Fitting a nanobody to holo-[acyl-carrier-protein] synthase

The surface this nanobody covers is mostly helical, with a stretch of strand and a loop alongside, and it mixes aromatic side chains with charged ones. It belongs to holo-[acyl-carrier-protein] synthase from Nitrospirales.

The target sequence: MIIGIGIDLVRIDRLQAIATRWEDRFLARVYTCAERDECFARATPFPALAGRFALKEAMFKALGTGWNSGISWVEVEVFTDGTGKPMIRTSGKVHELLDSKKASTIHVTASHDGDYAIGQVILTKDDCEK

The starting nanobody: QVQLQESGGGLVQAGGSLKLSCTASGLTDVLLATGWFRQIARKKREFVASIELIHGRTNYLDSVKGRFIISRDDAKNTLYLQMNSLKPEDTAVYYCAATKGPPEAIQPGADLYWGQGTQVTVSS

Backbone model:
């Protein structure tokens, strides 16, 4: 059963400009150490950073309401499996909110082309009665 | 710790304009979403407008849409609210608000950074 859907579109050049101006004050606010390490190992890190930002925003949109305090960007961590497919793990208040909504699976996809990166998240729950 | 300071409030005649400013200081953190709220006497604070740092997306209370314009200057770390065609019912204390979290957290009752408020009075 689908319990939430989120999508976000991010201009790569805009994110790069903000990351350049704010440096670690932005990067450490939004990205975990592992995310930064993985993205900056690439020849072109900003498309990957923008894709992860879009996925985090898509995740927050899919969760909807109920987060009035203490929510941090790094509570949504984007990583890749062995095939390069993006995955999300959660912690803190985001994880608690997922549990309260009975979310069992976080489906993610991301892409970038030209000036934009896009991220999509679908939250589903198990049908325990079926 | 982030500190927000509003300015630009005052007395104005109905139909007039004001531009509010909000400057953030204490900048160990970036503010990814910011907005304006207002409190009409003896009522709860209500959302007026918001703007996101990364997307530039804006959102407005229906009753101010088309009259108020929110903007920000990233270089000056300053948030603005241009208020046009002011009406007596726009009389309120206007508060700047911000979050280090996602823009979805800009809501009434949320745990936000707040300014101290600036009075706007619109005479008929």
């Amino acid at each position: 059963m689908i319990i939430g859907i989120g999508i976000d579109l991010v201009r790569i050049d805009r994110l790069q400009a903000i990351a350049t101006r704010w440096e670690d004050r932005f990067l450490a606010r939004v990205y975990t150490c592992a995310e930064r390490d993985e993205c900056f190992a690439r020849a072109t890190p900003f498309p990957a950073l923008a894709g992860r930002f879009a996925l985090k925003e898509a995740m927050f949109k899919a969760l909807g309401t109920g987060w009035n305090s203490g929510i941090s960007w790094v509570e949504v961590e984007v990583f890749t499996d062995g095939t390069g497919k993006p995955m999300i793990r959660t912690s803190g208040k985001v994880h608690e909110l997922l549990d309260s909504k009975k979310a069992s699976t976080i489906h993610v996809t991301a892409s970038h082309d030209g000036d934009y990166a896009i991220g999509q998240v679908i939250l589903t729950k198990d049908d325990c009665e079926k | 710790q982030v500190q927000l300071q509003e300015s630009g409030g005052g007395l104005v005649q109905a139909g007039g304009s004001l531009k509010l400013s909000c400057t953030a200081s204490g900048l160990t953190d970036v503010l990814l979403a910011t907005g304006w709220f207002r409190q009409i006497a003896r009522k709860k604070r209500e959302f007026v407008a918001s703007i996101e740092l990364i997307h530039g997306r804006t959102n407005y209370l229906d009753s101010v849409k088309g009259r108020f314009i929110i903007s920000r200057d990233d270089a000056k770390n300053t948030l603005y609210l241009q208020m046009n065609s002011l009406k007596p019912e726009d009389t309120a204390v206007y508060y700047c608000a911000a979050t280090k979290g996602p823009p979805e957290a800009i809501q009434p009752g949320a745990d936000l950074y707040w300014g101290q408020g600036t009075q706007v009075t619109v005479s008929s």

Numbering runs sequentially along each chain and follows no antibody scheme. Every structure here is modelled, and every verdict on binding is a prediction drawn from the modelled interface, with nothing measured. Each step makes substitutions in the best design so far, the incumbent, and is compared with it.

Does P102I+Q107N sacrifice binding strength? Yes, predicted strength falls. In CDR3, P102 lies against the target's F60, I71 and W73; isoleucine keeps F60 but trades the other two for W67. Position 107 loses a faint contact. Proline's compact ring may fit this hydrophobic patch better, though neither substitution is tested alone.

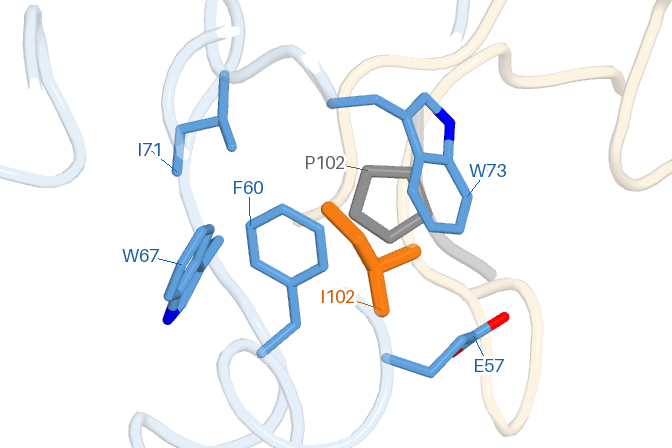
P102I beside the target's F60, W67, I71 and W73, with the old side chain gray, the new one orange and target residues blue. Throughout, dashed lines are the polar contacts of just the one model drawn; only those that persist from model to model count as bonds in the text.

How is binding affected by K100S+A110L? Positively, in the prediction, and this becomes the incumbent. In CDR3, K100 holds a positive charge near the target's R29. Serine removes that likely repulsion while keeping the R29 contact and a backbone hydrogen bond to the target's W73. L110 also rests against the target's N68, which alanine only grazes, so either could be helping.

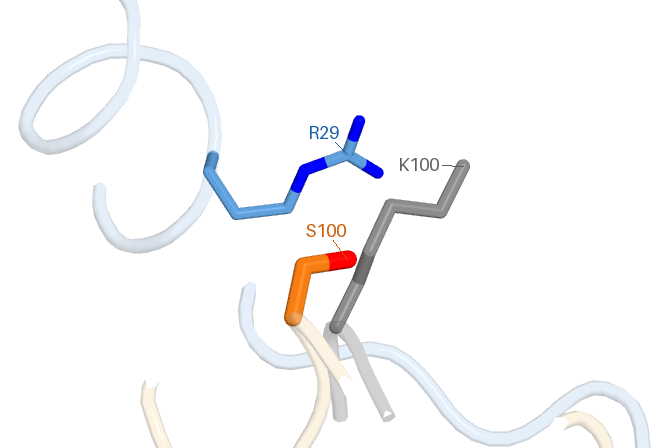
K100S next to the target's R29.

Would L27V+A105P make a better or a worse binder? A far worse one is predicted. In CDR1, L27 leans on the target's W22 and makes a backbone hydrogen bond to R25; the shorter valine does neither. In CDR3, proline gives up alanine's contact with the target's W67, so two separate footholds go together.

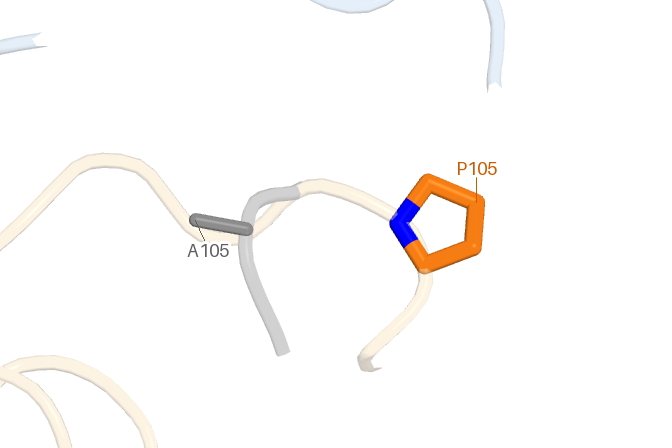
A105P, with the old binder laid onto the new pose and no target residue close enough to draw.

Is G56L+G101A expected to enhance or reduce affinity? To enhance it, and both are carried forward. In CDR2, leucine reaches the target's R14, where glycine has no stable contact. A101 in CDR3 only brushes the target's I71 and W73. Added contact may explain the gain, as may stiffening the loops by replacing glycines.

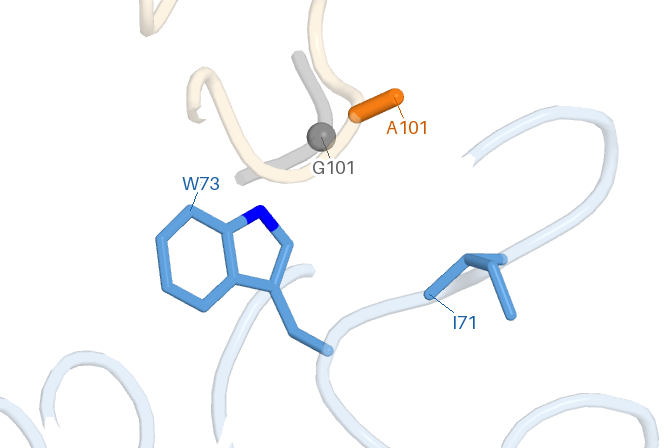
G101A near the target's I71 and W73.

Does L27Y+L32I+R57Y+E104K cost binding strength? Yes, by the prediction. Tyrosine at 27 loses the hold on the target's W22 and R25, and I32 in CDR1 keeps W73 but lets go of F26. Y57 in CDR2 merely skims the target. K104 in CDR3 gains the target's W67, apparently too little to compensate.

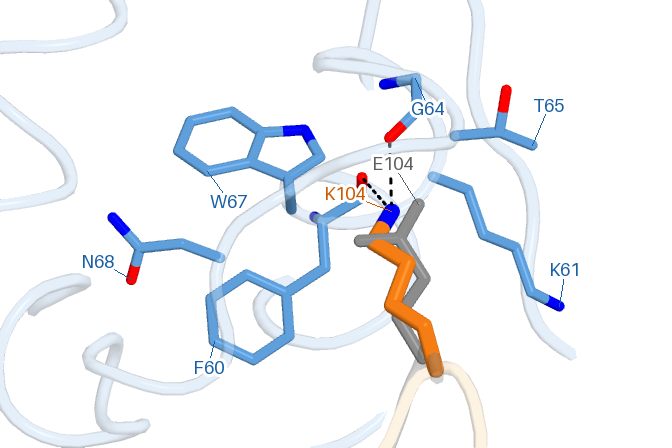
E104K among the target's F60, K61, G64 and W67.

What does L27R+L53S do to binding? It is predicted to weaken it. Arginine at 27 leaves the target's W22 and hardly meets R25, itself positive. In CDR2, serine loses L53's backbone hydrogen bond to the target's R14 and most of its contact with I18. Polar side chains seem ill suited to these hydrophobic partners.

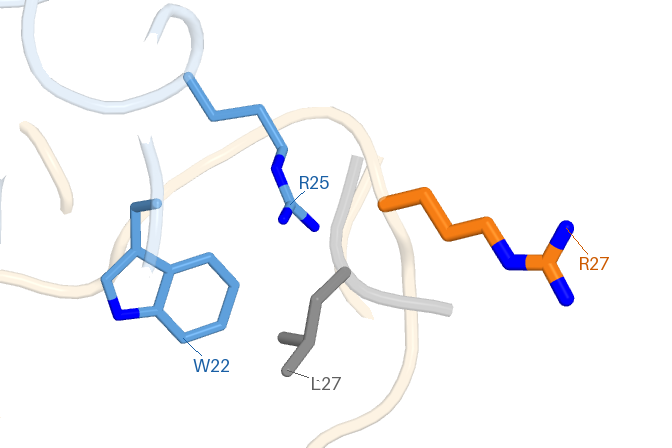
L27R beside the target's W22 and R25.

Is the binder better or worse with I54L+L110R? Worse, as modelled. In CDR2, I54 sits among the target's I18, F26 and F53; leucine spreads toward V10, R14 and L15 but abandons F26. R110 gives up the target's N68 and comes near its positive K93. Either the lost contacts or the repulsion could be responsible.

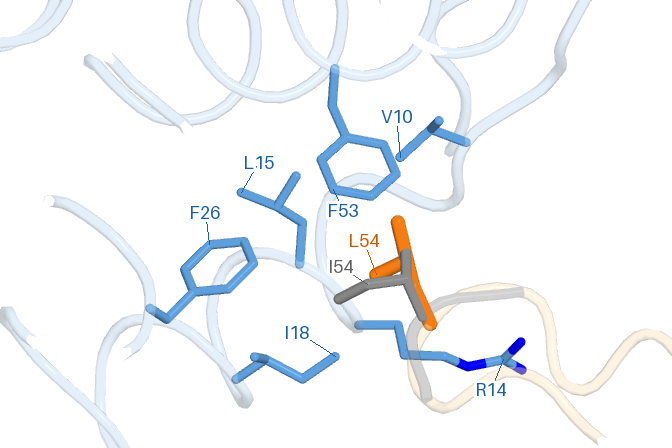
I54L amid the target's V10, R14, L15, I18, F26 and F53.

Should we expect L32W+P103L to raise or lower affinity? To lower it. W32 keeps the target's F26 and W73 and adds its V30, while L103 in CDR3 finds W67. Yet the binder's L27, V30 and I54 each lose a contact, suggesting that the extra bulk unsettles its neighbours.

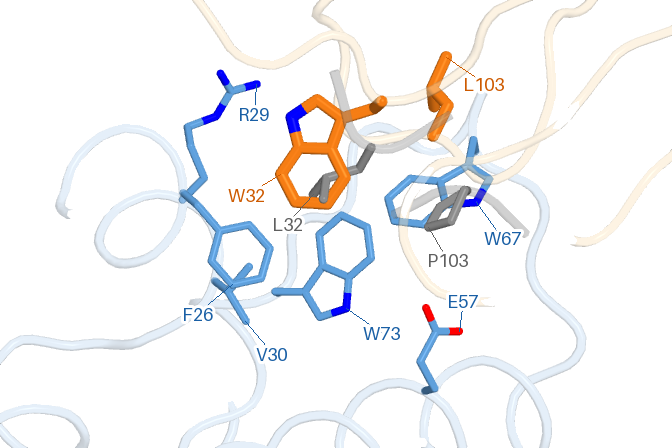
L32W+P103L with the target's F26, V30, W67 and W73.

Is binding strength sacrificed with V30I+I54V+L56V+P102V? Yes, heavily, in the prediction. The binder's I30 and V54 keep their predecessors' partners, V56 nearly loses the target's R14, and V102 loses S72. The binder's S100 also drops its hydrogen bond to W73. These modest changes do not fully explain so large a fall.

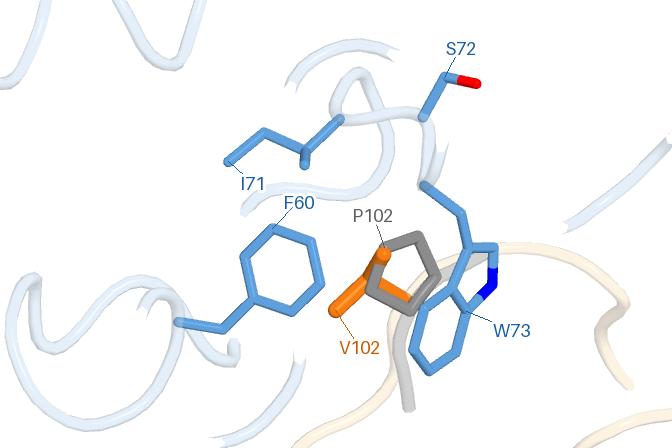
P102V against the target's F60, I71, S72 and W73.

How does binding respond to I54Y+A105F? Very negatively, the model predicts. F105 gains the target's F60, T65 and I71, but Y54 loses F26, and the binder's neighbouring H55 slips from its seat against D8 and F53. A tyrosine may be too large for the space isoleucine fills.

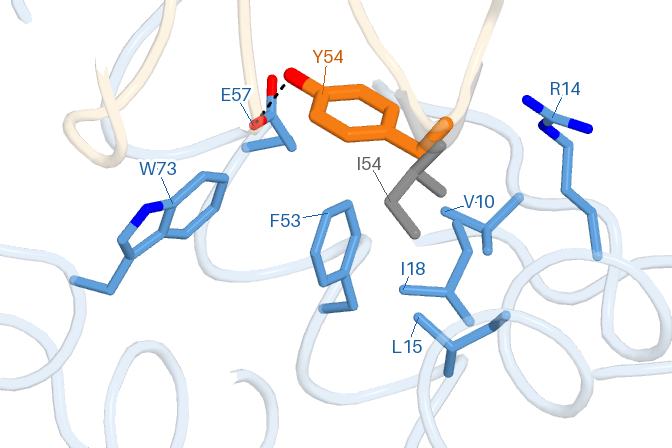
I54Y near the target's R14, I18, F53 and E57.

Do L32I+L53I+R57V+A101I add up to a better or a worse binder? A worse one, by prediction. Isoleucines at 32 and 53 keep the same partners, I101 stays marginal, and V57 is out of contact. The binder's H55 no longer rests on the target's F53 and E57, which might matter, but no single cause stands out.

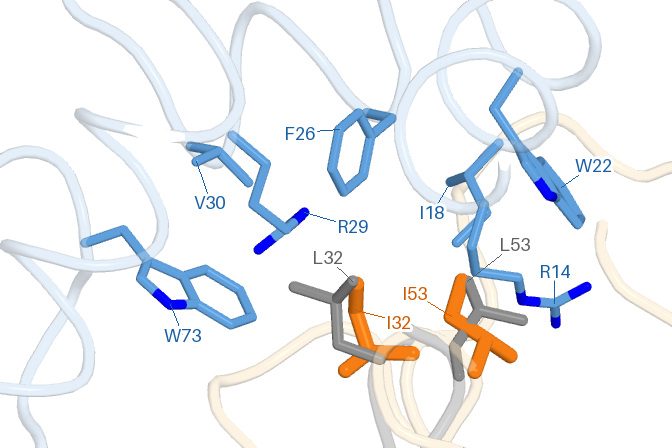
L32I+L53I with the target's R14, I18, F26 and W73.

Is D29E+E104R+A105L+P108L expected to strengthen or weaken affinity? To strengthen it, and all four pass into the new incumbent. CDR3 positions 104, 105 and 108, previously without stable contacts, now gather around the target's W67, and R104 hydrogen bonds to the backbone of G64. Leucines and arginine's long side chain can all cover a tryptophan ring, a plausible source of the gain. In CDR1, E29 actually gives up aspartate's salt bridge to the target's R29.

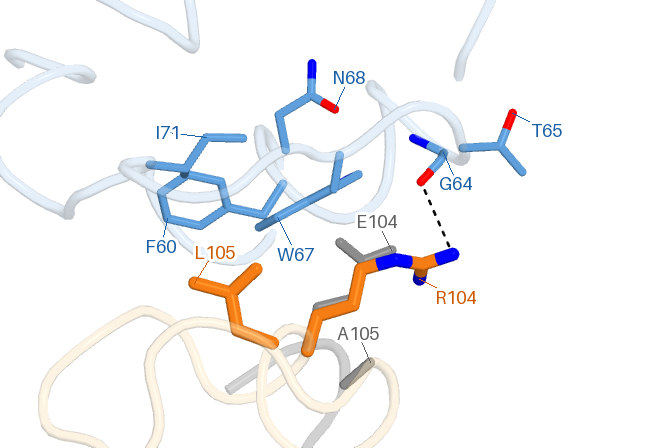
E104R+A105L beside the target's F60, G64, T65 and W67.

Does T28E+E29D+L32R+R104N give up binding strength? Yes, a great deal is predicted to go. R32 forms a salt bridge with the target's E57 but loses F26, and the shorter N104 reaches neither G64 nor W67. The binder's 28 and 29 remain peripheral, while its L27 detaches from W22 and R25. The new charge pair evidently cannot offset all this.

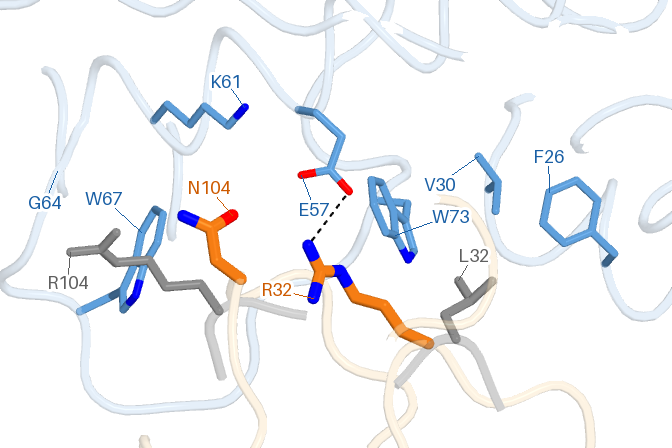
L32R+R104N with the target's F26, E57, G64, W67 and W73.

How does binding fare with V30Y+I54L+R57S+L110I? Far worse, in the model. The binder's V30 nestles against the target's W22, R25 and F26; tyrosine keeps only R25, and L27 comes away too, perhaps through crowding. L54 again misses F26, S57 loses arginine's salt bridge to the target's D8, and I110 shifts from N68 to W67 and S69.

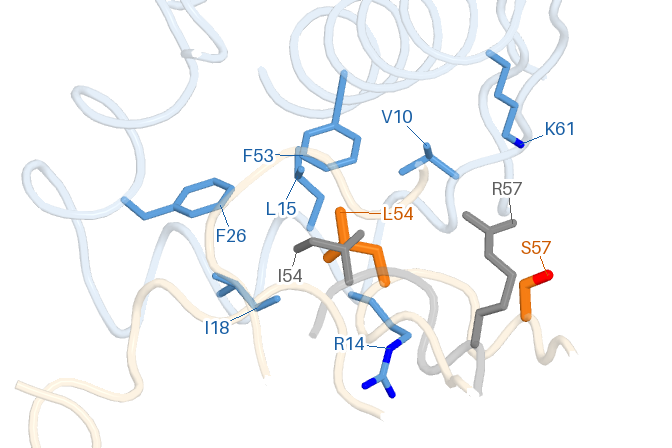
I54L+R57S near the target's R14, I18, F26, F53 and K61.

Would you judge H55A+R57N to give a better or a worse binder? The prediction says worse. H55 hydrogen bonds to the target's D8 and the backbone of L9 while lying against F53 and E57; alanine retains only faint contact. N57 replaces the salt bridge to D8 with a hydrogen bond. Together they probably loosen CDR2's grip on the strand.

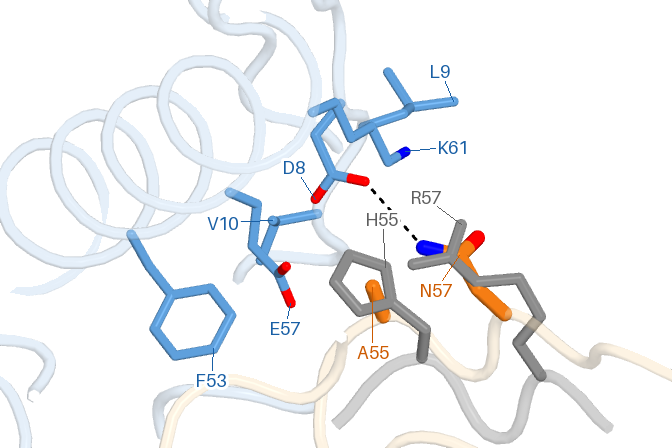
H55A+R57N by the target's D8, L9, F53 and E57.

Is A101L+L105S expected to enhance or reduce affinity? Neither; it stays comparable, and the incumbent remains. L101 gains the target's S72, while S105 largely releases W67, which the binder's L110 now meets. These trades may cancel, suggesting that leucine at 105 is not indispensable.

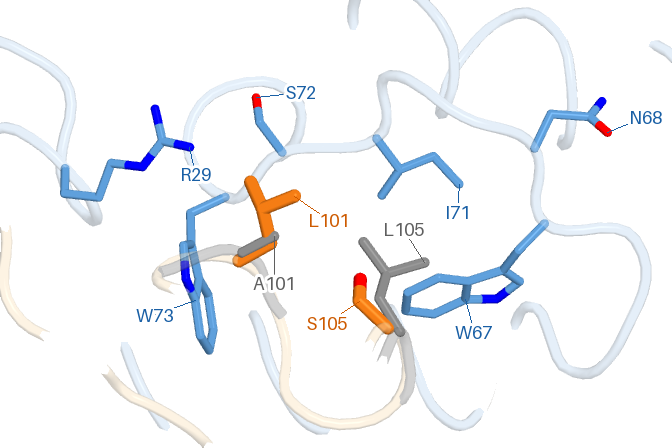
A101L+L105S near the target's W67, I71, S72 and W73.

Does T28S+E29D+I54R+S100G sacrifice binding strength? Yes, the predicted loss is large. The model cannot place this variant reliably, so its contacts are unknown. Arginine at 54 would put a charge among the target's I18, F26 and F53, and glycine lacks the hydroxyl that S100 offers to R29, but these explanations remain conjecture.

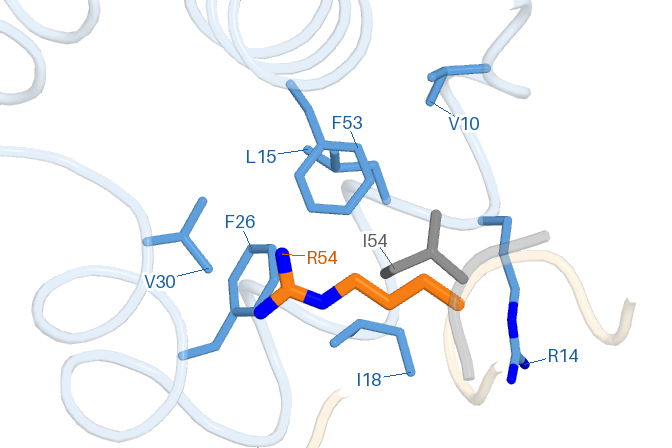
I54R, laid onto the earlier design's pose, among the target's I18, F26 and F53.

The best design is therefore the incumbent formed by D29E+E104R+A105L+P108L, which also carries K100S+A110L and G56L+G101A. It is predicted to bind far better than the start, with a confidently modelled interface.

Its sequence: QVQLQESGGGLVQAGGSLKLSCTASGLTEVLLATGWFRQIARKKREFVASIELIHLRTNYLDSVKGRFIISRDDAKNTLYLQMNSLKPEDTAVYYCAATSAPPRLIQLGLDLYWGQGTQVTVSS

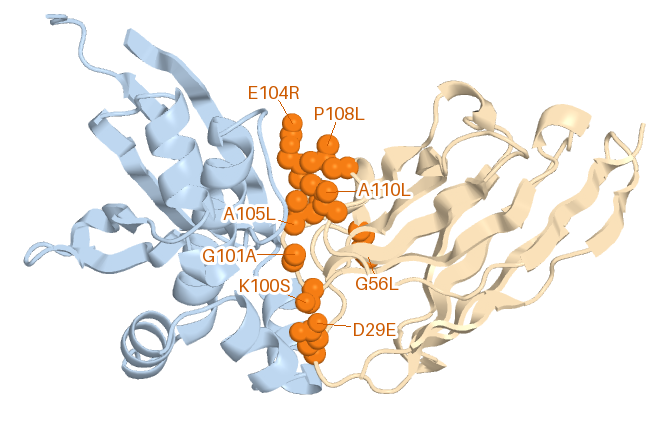
The whole final complex, with the target pale blue, the binder pale orange and side chains that differ from the start as orange spheres.

What does this target want? The predictions favor moderately sized aliphatic side chains against its helices: the binder's L27, V30 and L32 over W22, F26 and W73, and L53, I54 and L56 over R14, I18 and F53. They favor H55 and R57 as polar partners for the target's D8. In CDR3, they favor a small, neutral serine at 100 beside the target's R29, proline at 102 against F60 and W73, and arginine at 104 with leucines at 108 and 110 around W67 and N68. Positions 101 and 105 look more forgiving.

They disfavor aromatic bulk at the binder's 27, 30, 32 and 54, charges in those hydrophobic seats, and positive side chains at 100 or 110, near the target's R29 and K93. Even conservative swaps at 54 appear only in designs predicted to bind less well. Because substitutions always come in groups, each preference is an inference about a position, with the firmer evidence belonging to the combinations.